The target is a bacterial protein containing an Fe-S metabolism associated domain. The site of interest is a mostly helical surface that includes a short connecting loop and mixes charged side chains with nonpolar ones. The binder is an antibody Fv, made of a heavy-chain variable domain (VH) and a light-chain variable domain (VL).

Target sequence: MTLAEKQQRLVDDFLIIPDPQERLAAVVAHATRAPAFDPAGRIDANHVPGCVSTVWLVVERDPATRRLRVRADAESPLVKGLVALICELYDDTDPADATIFQPELLEKLHLAQNLSPTRRAGLLAVQKRIKEKAEKLTL

Starting design: VH: EVQLQQSGAELVRPGALVKLSCKASGFASIAHIIHWVKQRPEQGLEWIGRISPVLEILIYDPKFQGKASITADTSSNTAYLQLSSLTSEDTAVYYCARPEFRRRRLRTFYWGQGTSVTVSS VL: DIQMTQSPASLSVSVGETVTITCRASENIGSYLAWYQQKQGKSPQLLVYAASNLVDGVPSRFSGSGSGTQYSLKINSLQSEDFGNYYCQHYKSGPGYTFGGGTKLEIK

The two are predicted to dock like this:
């Protein structure tokens, strides 16, 4: 499944909820199904710069599949939920494809209206960080 | 199994204050939005408001601003509805409710059993 | 606010009859409409969501239809357990979820 197809499936899954606040709550609740974040990864080296709320991000190449393994954690439950959705998009994808993909999750889900400018900027920083790490993993 | 367990019936005097509770149990989490609904005798259902502690969202129908106060305690998975300056118009059954979205659709709307509040002089 | 006009307010019918309850929204609600059954002394129970989708375990004699501003709940071959109150509700975005005024379904 391409990154674009994966994104459209995630968008379709949540757009059935017409109220943006209910949709945002459903995204946060969905995050409880995300893969667990290894607590050893809560170190300064994994901190995402540009986020006011603390976010840790680990991006690796799975040794068996050679595809991305994307995991994140955050102190804020709202941020944790949104970051988990972003991680789900990129997880198990080709690093080369992830490098060129332009994600539109927040825009297509119409969630930006219910997020502070600071939270929106932090989520964009997470997306940028994933692409940067994927670029290094294609070398 | 998801359950919304509400506090017991209240008999109160006019002008008093009452606080009702709604505890989520099973796989339920107060992280979802919790709605409160009023039903007076021989009347329909009236939406009071909704709360999500995780999203820091709290919204009231304008008719209930100043009358109702919705709070939550995430450590106990409990939402609360406080009603102030009680009058006979507040005599009703009060429900908490939570939508369940499964597999990209609304599968059900979990309702508490209701709490009867009777305001009598 | 989106207003929901439900009719009729009451019906008196016999077991085995077919009934239709209607609900009109003041604006297009995009099929974001639910139907509830409420028996005396009980909380409301969801029957139909998204105008026409039957909740698991609801008997097939119930059906929902409609789009835009006009919606209906139909009960074929009415059973004794079907008597009670019925409410429509929109759940399209806005400050809250508005309910119809209700329909009391009584045995004749």
């Amino acid at each position: 499944m391409t990154l674009a197809e994966k994104q459209q499936r995630l968008v379709d899954d949540f757009l059935i909820i017409p109220d943006p606040q209910e949709r945002l709550a459903a995204v946060v609740a969905h995050a409880t199904r995300a893969p667990a974040f290894d607590p050893a990864g809560r170190i300064d080296a994994n901190h995402v710069p540009g986020c006011v709320s603390t976010v840790w991000l680990v991006v690796e190449r799975d040794p068996a599949t050679r595809r991305l393994r994307v995991r994140a954690d955050a102190e804020s439950p709202l941020v944790k939920g949104l970051v988990a959705l972003i991680c789900e998009l990129y997880d198990d994808t080709d690093p080369a494809d992830a490098t060129i993909f332009q994600p539109e999750l927040l825009e297509k889900l119409h969630l930006a209206q219910n997020l502070s400018p600071t939270r929106r900027a932090g989520l964009l920083a997470v997306q940028k960080r994933i692409k940067e790490k994927a670029e290094k993993l294609t070398l | 199994e998801v359950q919304l367990q509400q506090s017991g019936a209240e008999l109160v005097r006019p002008g008093a204050l009452v606080k009702l509770s709604c505890k989520a149990s099973g796989f339920a989490s107060i992280a979802h939005i919790i709605h409160w609904v009023k039903q007076r005798p021989e009347q329909g259902l009236e939406w009071i408001g909704r709360i999500s502690p995780v999203l820091e969202i709290l919204i009231y129908d304008p008719k209930f601003q100043g009358k109702a106060s919705i709070t939550a305690d995430t450590s106990s998975n409990t939402a609360y509805l406080q009603l102030s300056s009680l009058t006979s118009e507040d005599t009703a059954v009060y429900y908490c409710a939570r939508p369940e979205f499964r597999r990209r659709r609304l599968r059900t709307f979990y309702w508490g059993q209701g709490t009867s509040v009777t305001v009598s002089s | 606010d989106i207003q929901m006009t439900q009719s009729p307010a009451s019906l008196s019918v016999s077991v085995g009859e077919t009934v239709t309850i209607t609900c009109r929204a003041s604006e297009n609600i995009g099929s974001y409409l639910a139907w509830y059954q409420q028996k005396q002394g009980k909380s409301p129970q969801l029957l139909v969501y998204a105008a026409s989708n039957l909740v698991d375990g609801v008997p097939s004699r119930f059906s929902g239809s409609g789009s835009g501003t006009q919606y209906s709940l139909k009960i074929n071959s009415l059973q004794s357990e079907d008597f009670g109150n019925y409410y429509c509700q929109h759940y399209k975005s806005g400050p809250g979820y508005t309910f119809g005024g209700g329909t009391k379904l009584e045995i004749k």

Numbering runs sequentially along each chain shown and follows no antibody scheme. Binder residues are labelled VH or VL, and unlabelled residues belong to the target. The site runs from a helix bearing D12 and D13, through the loop from I16 to D19, into a helix that presents Q21, E22, V28 and R33. P77, L78 and E88 join it from further along the chain. All structures here are modelled, so read every effect on binding as a prediction, never a measurement.

Step 1 combines VH L55W in CDR-H2 with VH R105E in CDR-H3, and the pair ranks worse than the starting design. One mutation swaps a leucine for a much larger aromatic ring system, and the other reverses a charge. Neither design can be placed reliably on the target, so there are no contacts to explain the result. The starting design remains the running best.

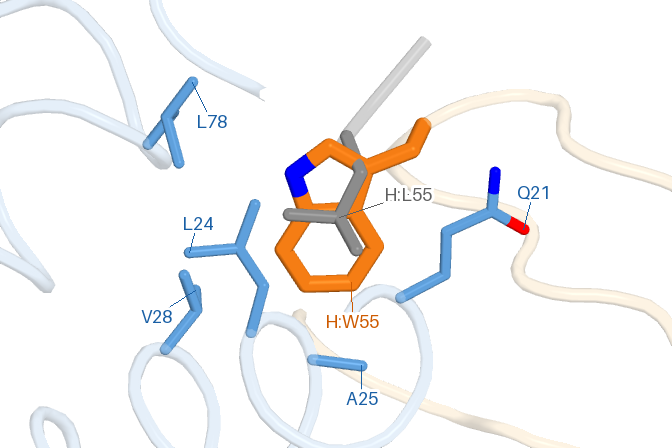
VH L55W is shown with target Q21, L24, A25, V28 and L78, with the old side chain in gray, the new one in orange and the target residues in blue. These views use one predicted model apiece and draw its polar contacts as dashes; the description keeps to bonds found in a majority of the models.

Step 2, VH I33Y in CDR-H1, comes out behind in the prediction. A branched aliphatic side chain gives way to a larger ring with a polar hydroxyl. The binding geometry is uncertain both before and after, so the cause stays open. The isoleucine is retained.

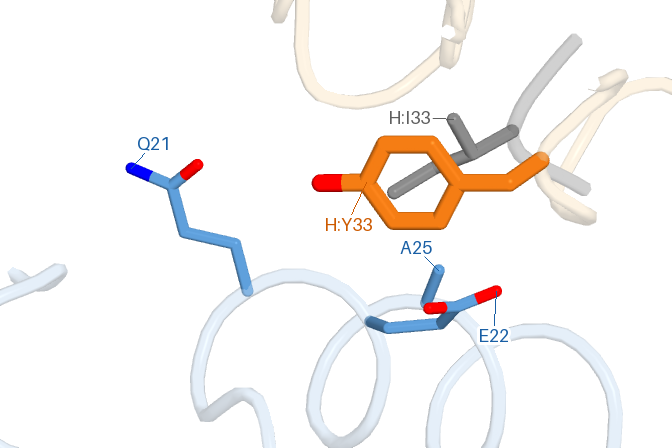
VH I33Y is shown with target Q21, E22 and A25.

Step 3 makes VH S52I in CDR-H2 and is predicted to strengthen binding. With serine, the antibody has no dependable placement. With isoleucine it has one, and the new side chain rests against Q21 and E22. Although these target residues have polar tips, their methylene groups offer a nonpolar surface, which isoleucine probably covers better than a small, polar serine can. This design becomes the running best.

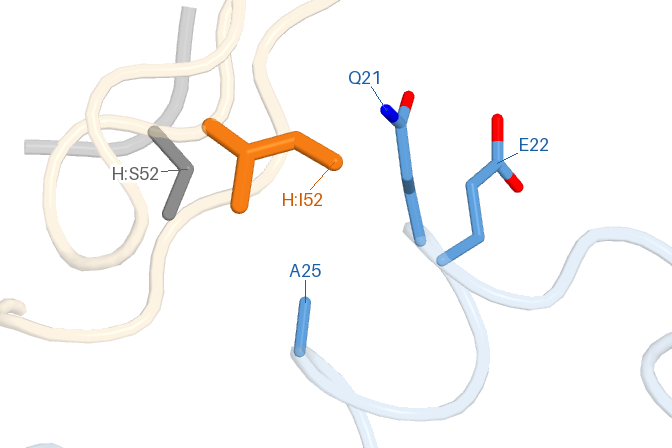
VH S52I is shown with target Q21, E22 and A25.

In step 4, VH R102E reverses a charge in CDR-H3, and the modelled interaction gets stronger. The original arginine sits close to R33, putting like charges side by side. The glutamate only grazes R33, so relief of repulsion is a likelier explanation than a new attraction at this position. The neighbouring VH R103 also gains a salt bridge with E88, a reminder that a mutation can alter contacts other than its own. VH R102E is carried forward.

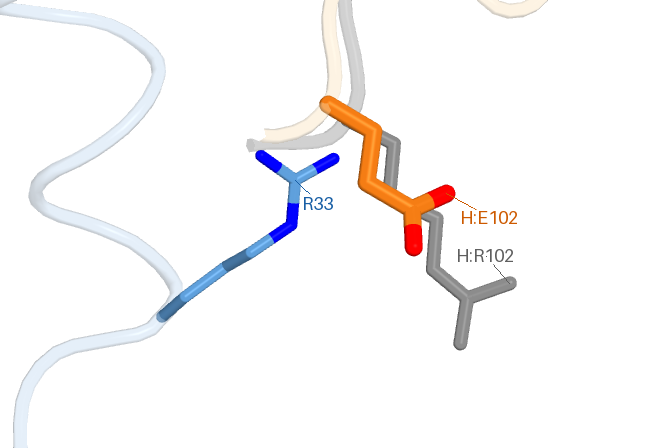
VH R102E is shown with target R33.

Step 5, VL Y32H in CDR-L1, is predicted to weaken binding. Both rings lie against P18 in the target's loop, but the VH R103 salt bridge with E88 disappears in the mutant. Aromatic faces pair well with proline, and the smaller, more polar histidine may be a poorer partner. The contacts do not show why the salt bridge is lost. The running best keeps its tyrosine.

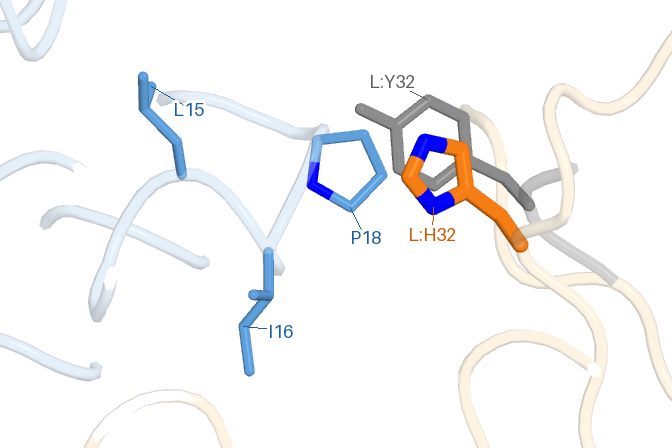
VL Y32H is shown with target L15, I16 and P18.

Step 6 pairs VH S29W in CDR-H1 with VH I52N, and the design ranks far worse. VH position 29 has no lasting contact with either side chain. VH I52 lies against Q21, E22 and A25 in the running best, whereas asparagine merely brushes Q21. Nearby, VH R50 loses its hydrogen bond to Q21 and its packing against E22, and VH L55 leaves L78. E22 gains a hydrogen bond from VH H35 and packing from VH F101, but these do not compensate. Lost nonpolar contact at VH position 52 is a plausible cause, though the tryptophan may contribute. Both mutations are dropped.

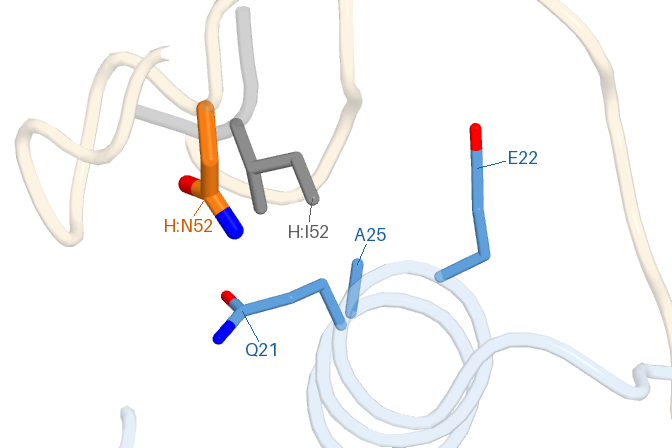
VH I52N is shown with target Q21, E22 and A25.

Step 7, VH R50E in CDR-H2, yields what is expected to be a much weaker binder. The arginine forms salt bridges with D19 and E22, donates a hydrogen bond to Q21 and lies along E22. With glutamate there, the antibody can no longer be placed with confidence. The likely reason is that a negative charge facing this acidic patch turns attraction into repulsion. VH R50 stays.

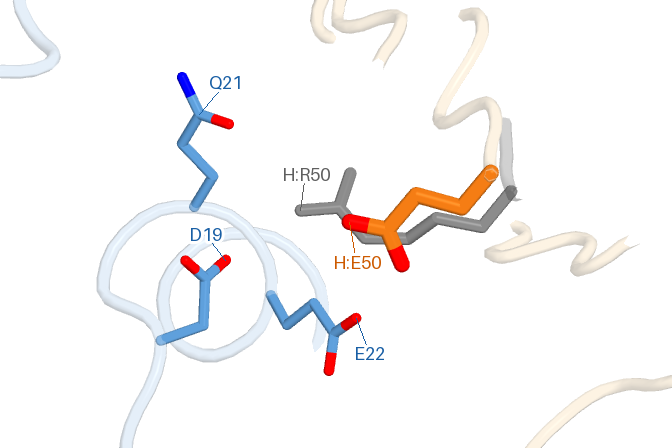
VH R50E is shown with target D19, Q21 and E22.

Step 8 introduces VH H35D in CDR-H1 and VH R103K in CDR-H3, and it comes out far behind in the prediction. Beforehand, VH H35 lightly touches E22, while VH R103 leans on H30 and forms its salt bridge with E88. Afterwards, no reliable arrangement of the complex emerges. Aspartate may repel E22, and lysine keeps the charge of arginine but lacks its broad hydrogen-bonding group. The effects cannot be separated, and neither mutation is kept.

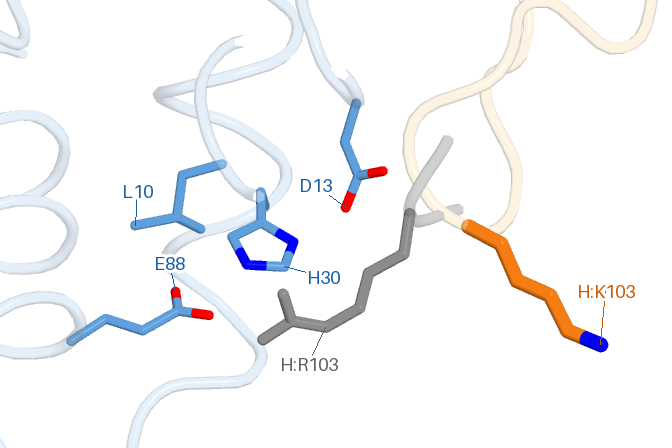
VH R103K is shown with target L10, D13, H30 and E88.

Step 9 combines VH A31G in CDR-H1 with VH L58T in CDR-H2, and it ranks better. The alanine makes no persistent contact, whereas the glycine skims A25, A26, V28 and A29. VH I30 gains packing against V28, although VH I52 gives up A25. Removing a methyl group may let CDR-H1 settle closer to the helix. VH position 58 has no steady hold on the target as leucine or threonine, but it could act indirectly, so the gain belongs to the pair. Both mutations enter the running best.

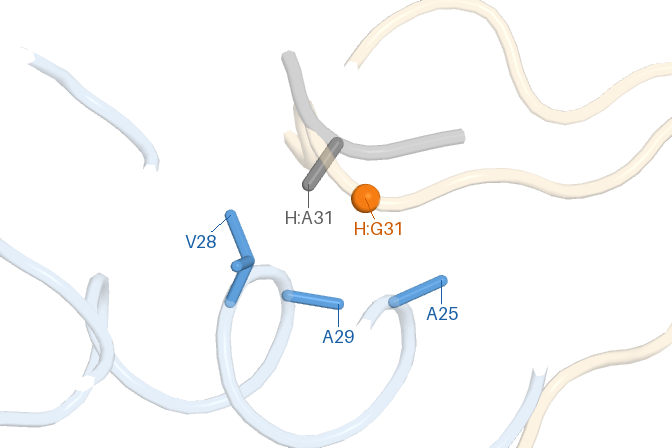
VH A31G is shown with target A25, V28 and A29.

Step 10, VH E102L together with VL G96P in CDR-L3, leaves predicted binding essentially unchanged. The glutamate makes only glancing contact with D13, H30 and R33, and the leucine just reaches R33. VL position 96 has no regular target partner in either form. Unless the mutations offset each other, this suggests that the benefit in step 4 comes mainly from removing the positive charge. The running best is left as it is.

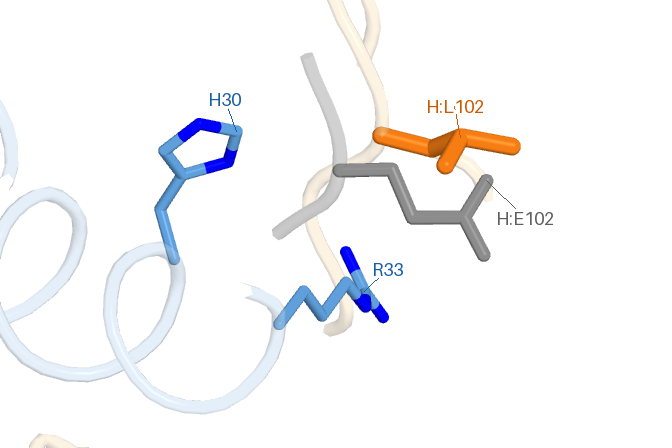
VH E102L is shown with target H30 and R33.

In step 11, VH S29V ranks about level with the running best. The serine's faint contact with A29 goes, the valine finds no stable partner, and VH I30 loses its packing against V28. These local shifts appear to be tolerated, but they bring no advantage, and the serine stays.

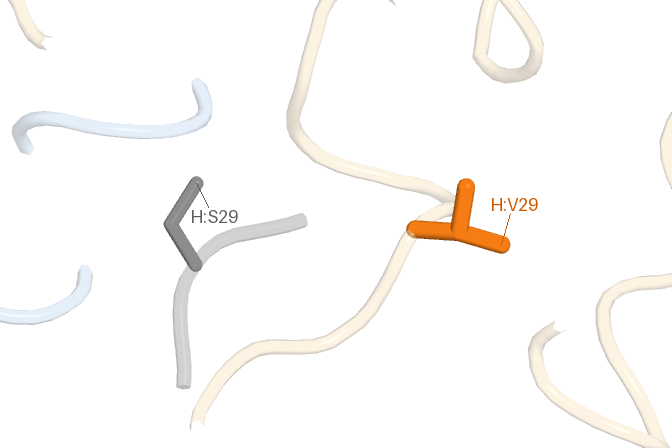
VH S29V is shown with the old binder laid onto the new pose and no target residue close enough to be drawn.

With VH R104K in CDR-H3 and VL Y91N in CDR-L3 at step 12, the modelled interaction gets weaker. VH R104 packs against D12 and D13, and it holds D13 through both a salt bridge and a hydrogen bond between backbones. The lysine loses these contacts and ends up near the like-charged R9. Meanwhile, the packing of VL Y91 against P18 dwindles to a light touch with asparagine. Either loss could explain the result, and both mutations are discarded. Note that conserving a charge does not guarantee conserving its contacts.

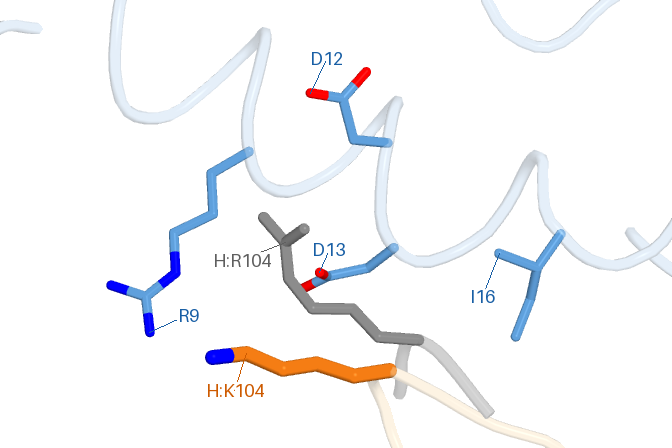
VH R104K is shown with target R9, D12, D13 and I16.

Step 13, VH I52F, is predicted to weaken binding greatly. Isoleucine sits against Q21 and E22, while phenylalanine lies against Q21, L24 and A25. Elsewhere, VH I30 comes off V28 and VH L55 comes off Q21, suggesting that the larger ring displaces other parts of the binder. Since serine also ranks below isoleucine, this position seems to need a particular size and shape as well as nonpolar character. VH I52 is retained.

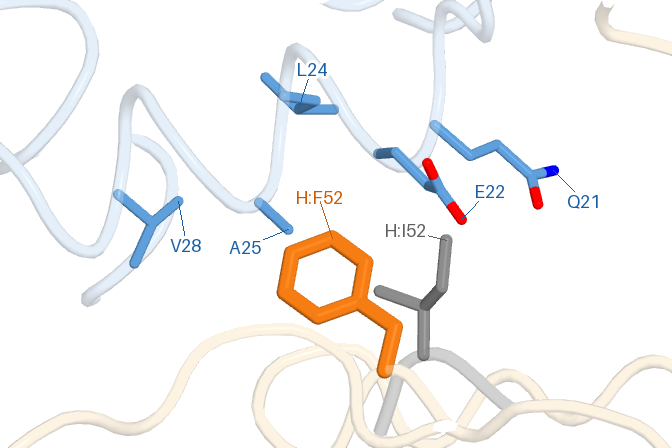
VH I52F is shown with target Q21, E22, L24, A25 and V28.

Step 14 joins VH I30F in CDR-H1 to VH E102L, and the result is expected to be a weaker binder. VH I30 fits against V28 and P77, but phenylalanine keeps only a marginal contact with V28. The leucine again trades the glutamate's light contacts for a brush with R33. Because it is tolerated in the pair at step 10, suspicion falls mainly on the phenylalanine. Neither mutation is adopted.

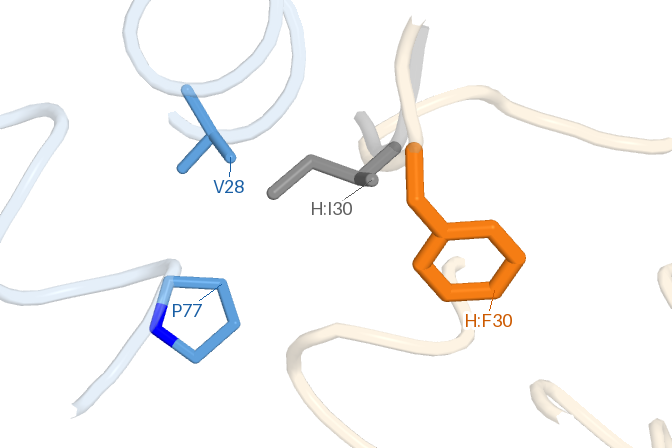
VH I30F is shown with target V28 and P77.

Step 15 makes VH A28T and VH I30F, both in CDR-H1, and comes out behind in the prediction. The threonine packs against T32, where alanine has no consistent contact, and VH H32 gains packing against A29. The phenylalanine, however, loses the isoleucine's hold on V28 and P77 and finds no replacement. VH I30F is never tested alone, but its poor showing with different partners suggests that the ring fits badly here. The running best is unchanged.

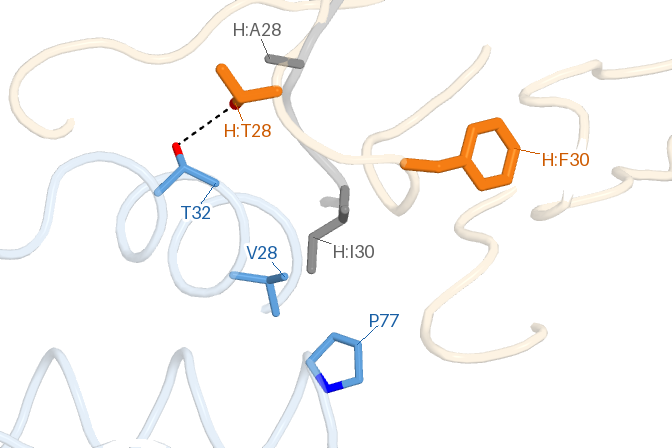
VH I30F and VH A28T are shown with target V28, T32 and P77.

The overall best is the design from step 9, carrying VH A31G, VH S52I, VH L58T and VH R102E with an unchanged VL. It ranks far better than the start, and its interface is predicted with confidence.

Final design: VH: EVQLQQSGAELVRPGALVKLSCKASGFASIGHIIHWVKQRPEQGLEWIGRIIPVLEITIYDPKFQGKASITADTSSNTAYLQLSSLTSEDTAVYYCARPEFERRRLRTFYWGQGTSVTVSS VL: DIQMTQSPASLSVSVGETVTITCRASENIGSYLAWYQQKQGKSPQLLVYAASNLVDGVPSRFSGSGSGTQYSLKINSLQSEDFGNYYCQHYKSGPGYTFGGGTKLEIK

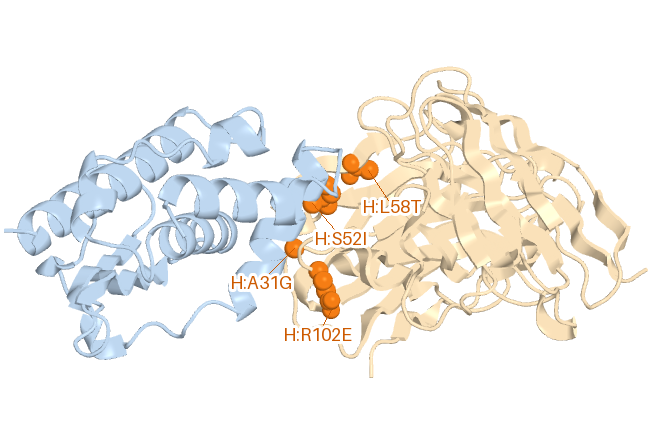
The whole final complex is shown with the target in pale blue, the binder in pale orange and the side chains that differ from the start as orange spheres.

Against this target, the predictions favor arginines facing the acidic patches. VH R50 pairs with D19 and E22 and hydrogen bonds to Q21, VH R103 bridges to D13 and E88, and VH R104 grips D13. Beside the basic R33, VH position 102 does better with glutamate than arginine and appears to accept leucine too.

Along the helix from Q21 to V28, the favored side chains are aliphatic and moderate in size. VH I52 covers Q21 and E22, VH I30 meets V28 and P77, VH I33 meets E22 and A25, and VH L55 reaches Q21, L24 and L78, with VH V54 and VH I57 filling in. Glycine at VH position 31, introduced with threonine at VH position 58, appears to suit this close approach. Around the target's loop, the modelled interface uses aromatic rings: VH F101 against I16 and I17, VL Y32 and VL Y91 against P18, and VL Y97 hydrogen bonding to nearby E22.

The predictions argue against an acid at VH position 50, arginine at VH position 102, serine or phenylalanine at VH position 52, tyrosine at VH position 33 and histidine at VL position 32. Less firmly, because the evidence comes from paired mutations, they discourage large rings at VH positions 30 and 55, aspartate at VH position 35, asparagine at VH position 52 or VL position 91, and lysine in place of VH R103 or VH R104.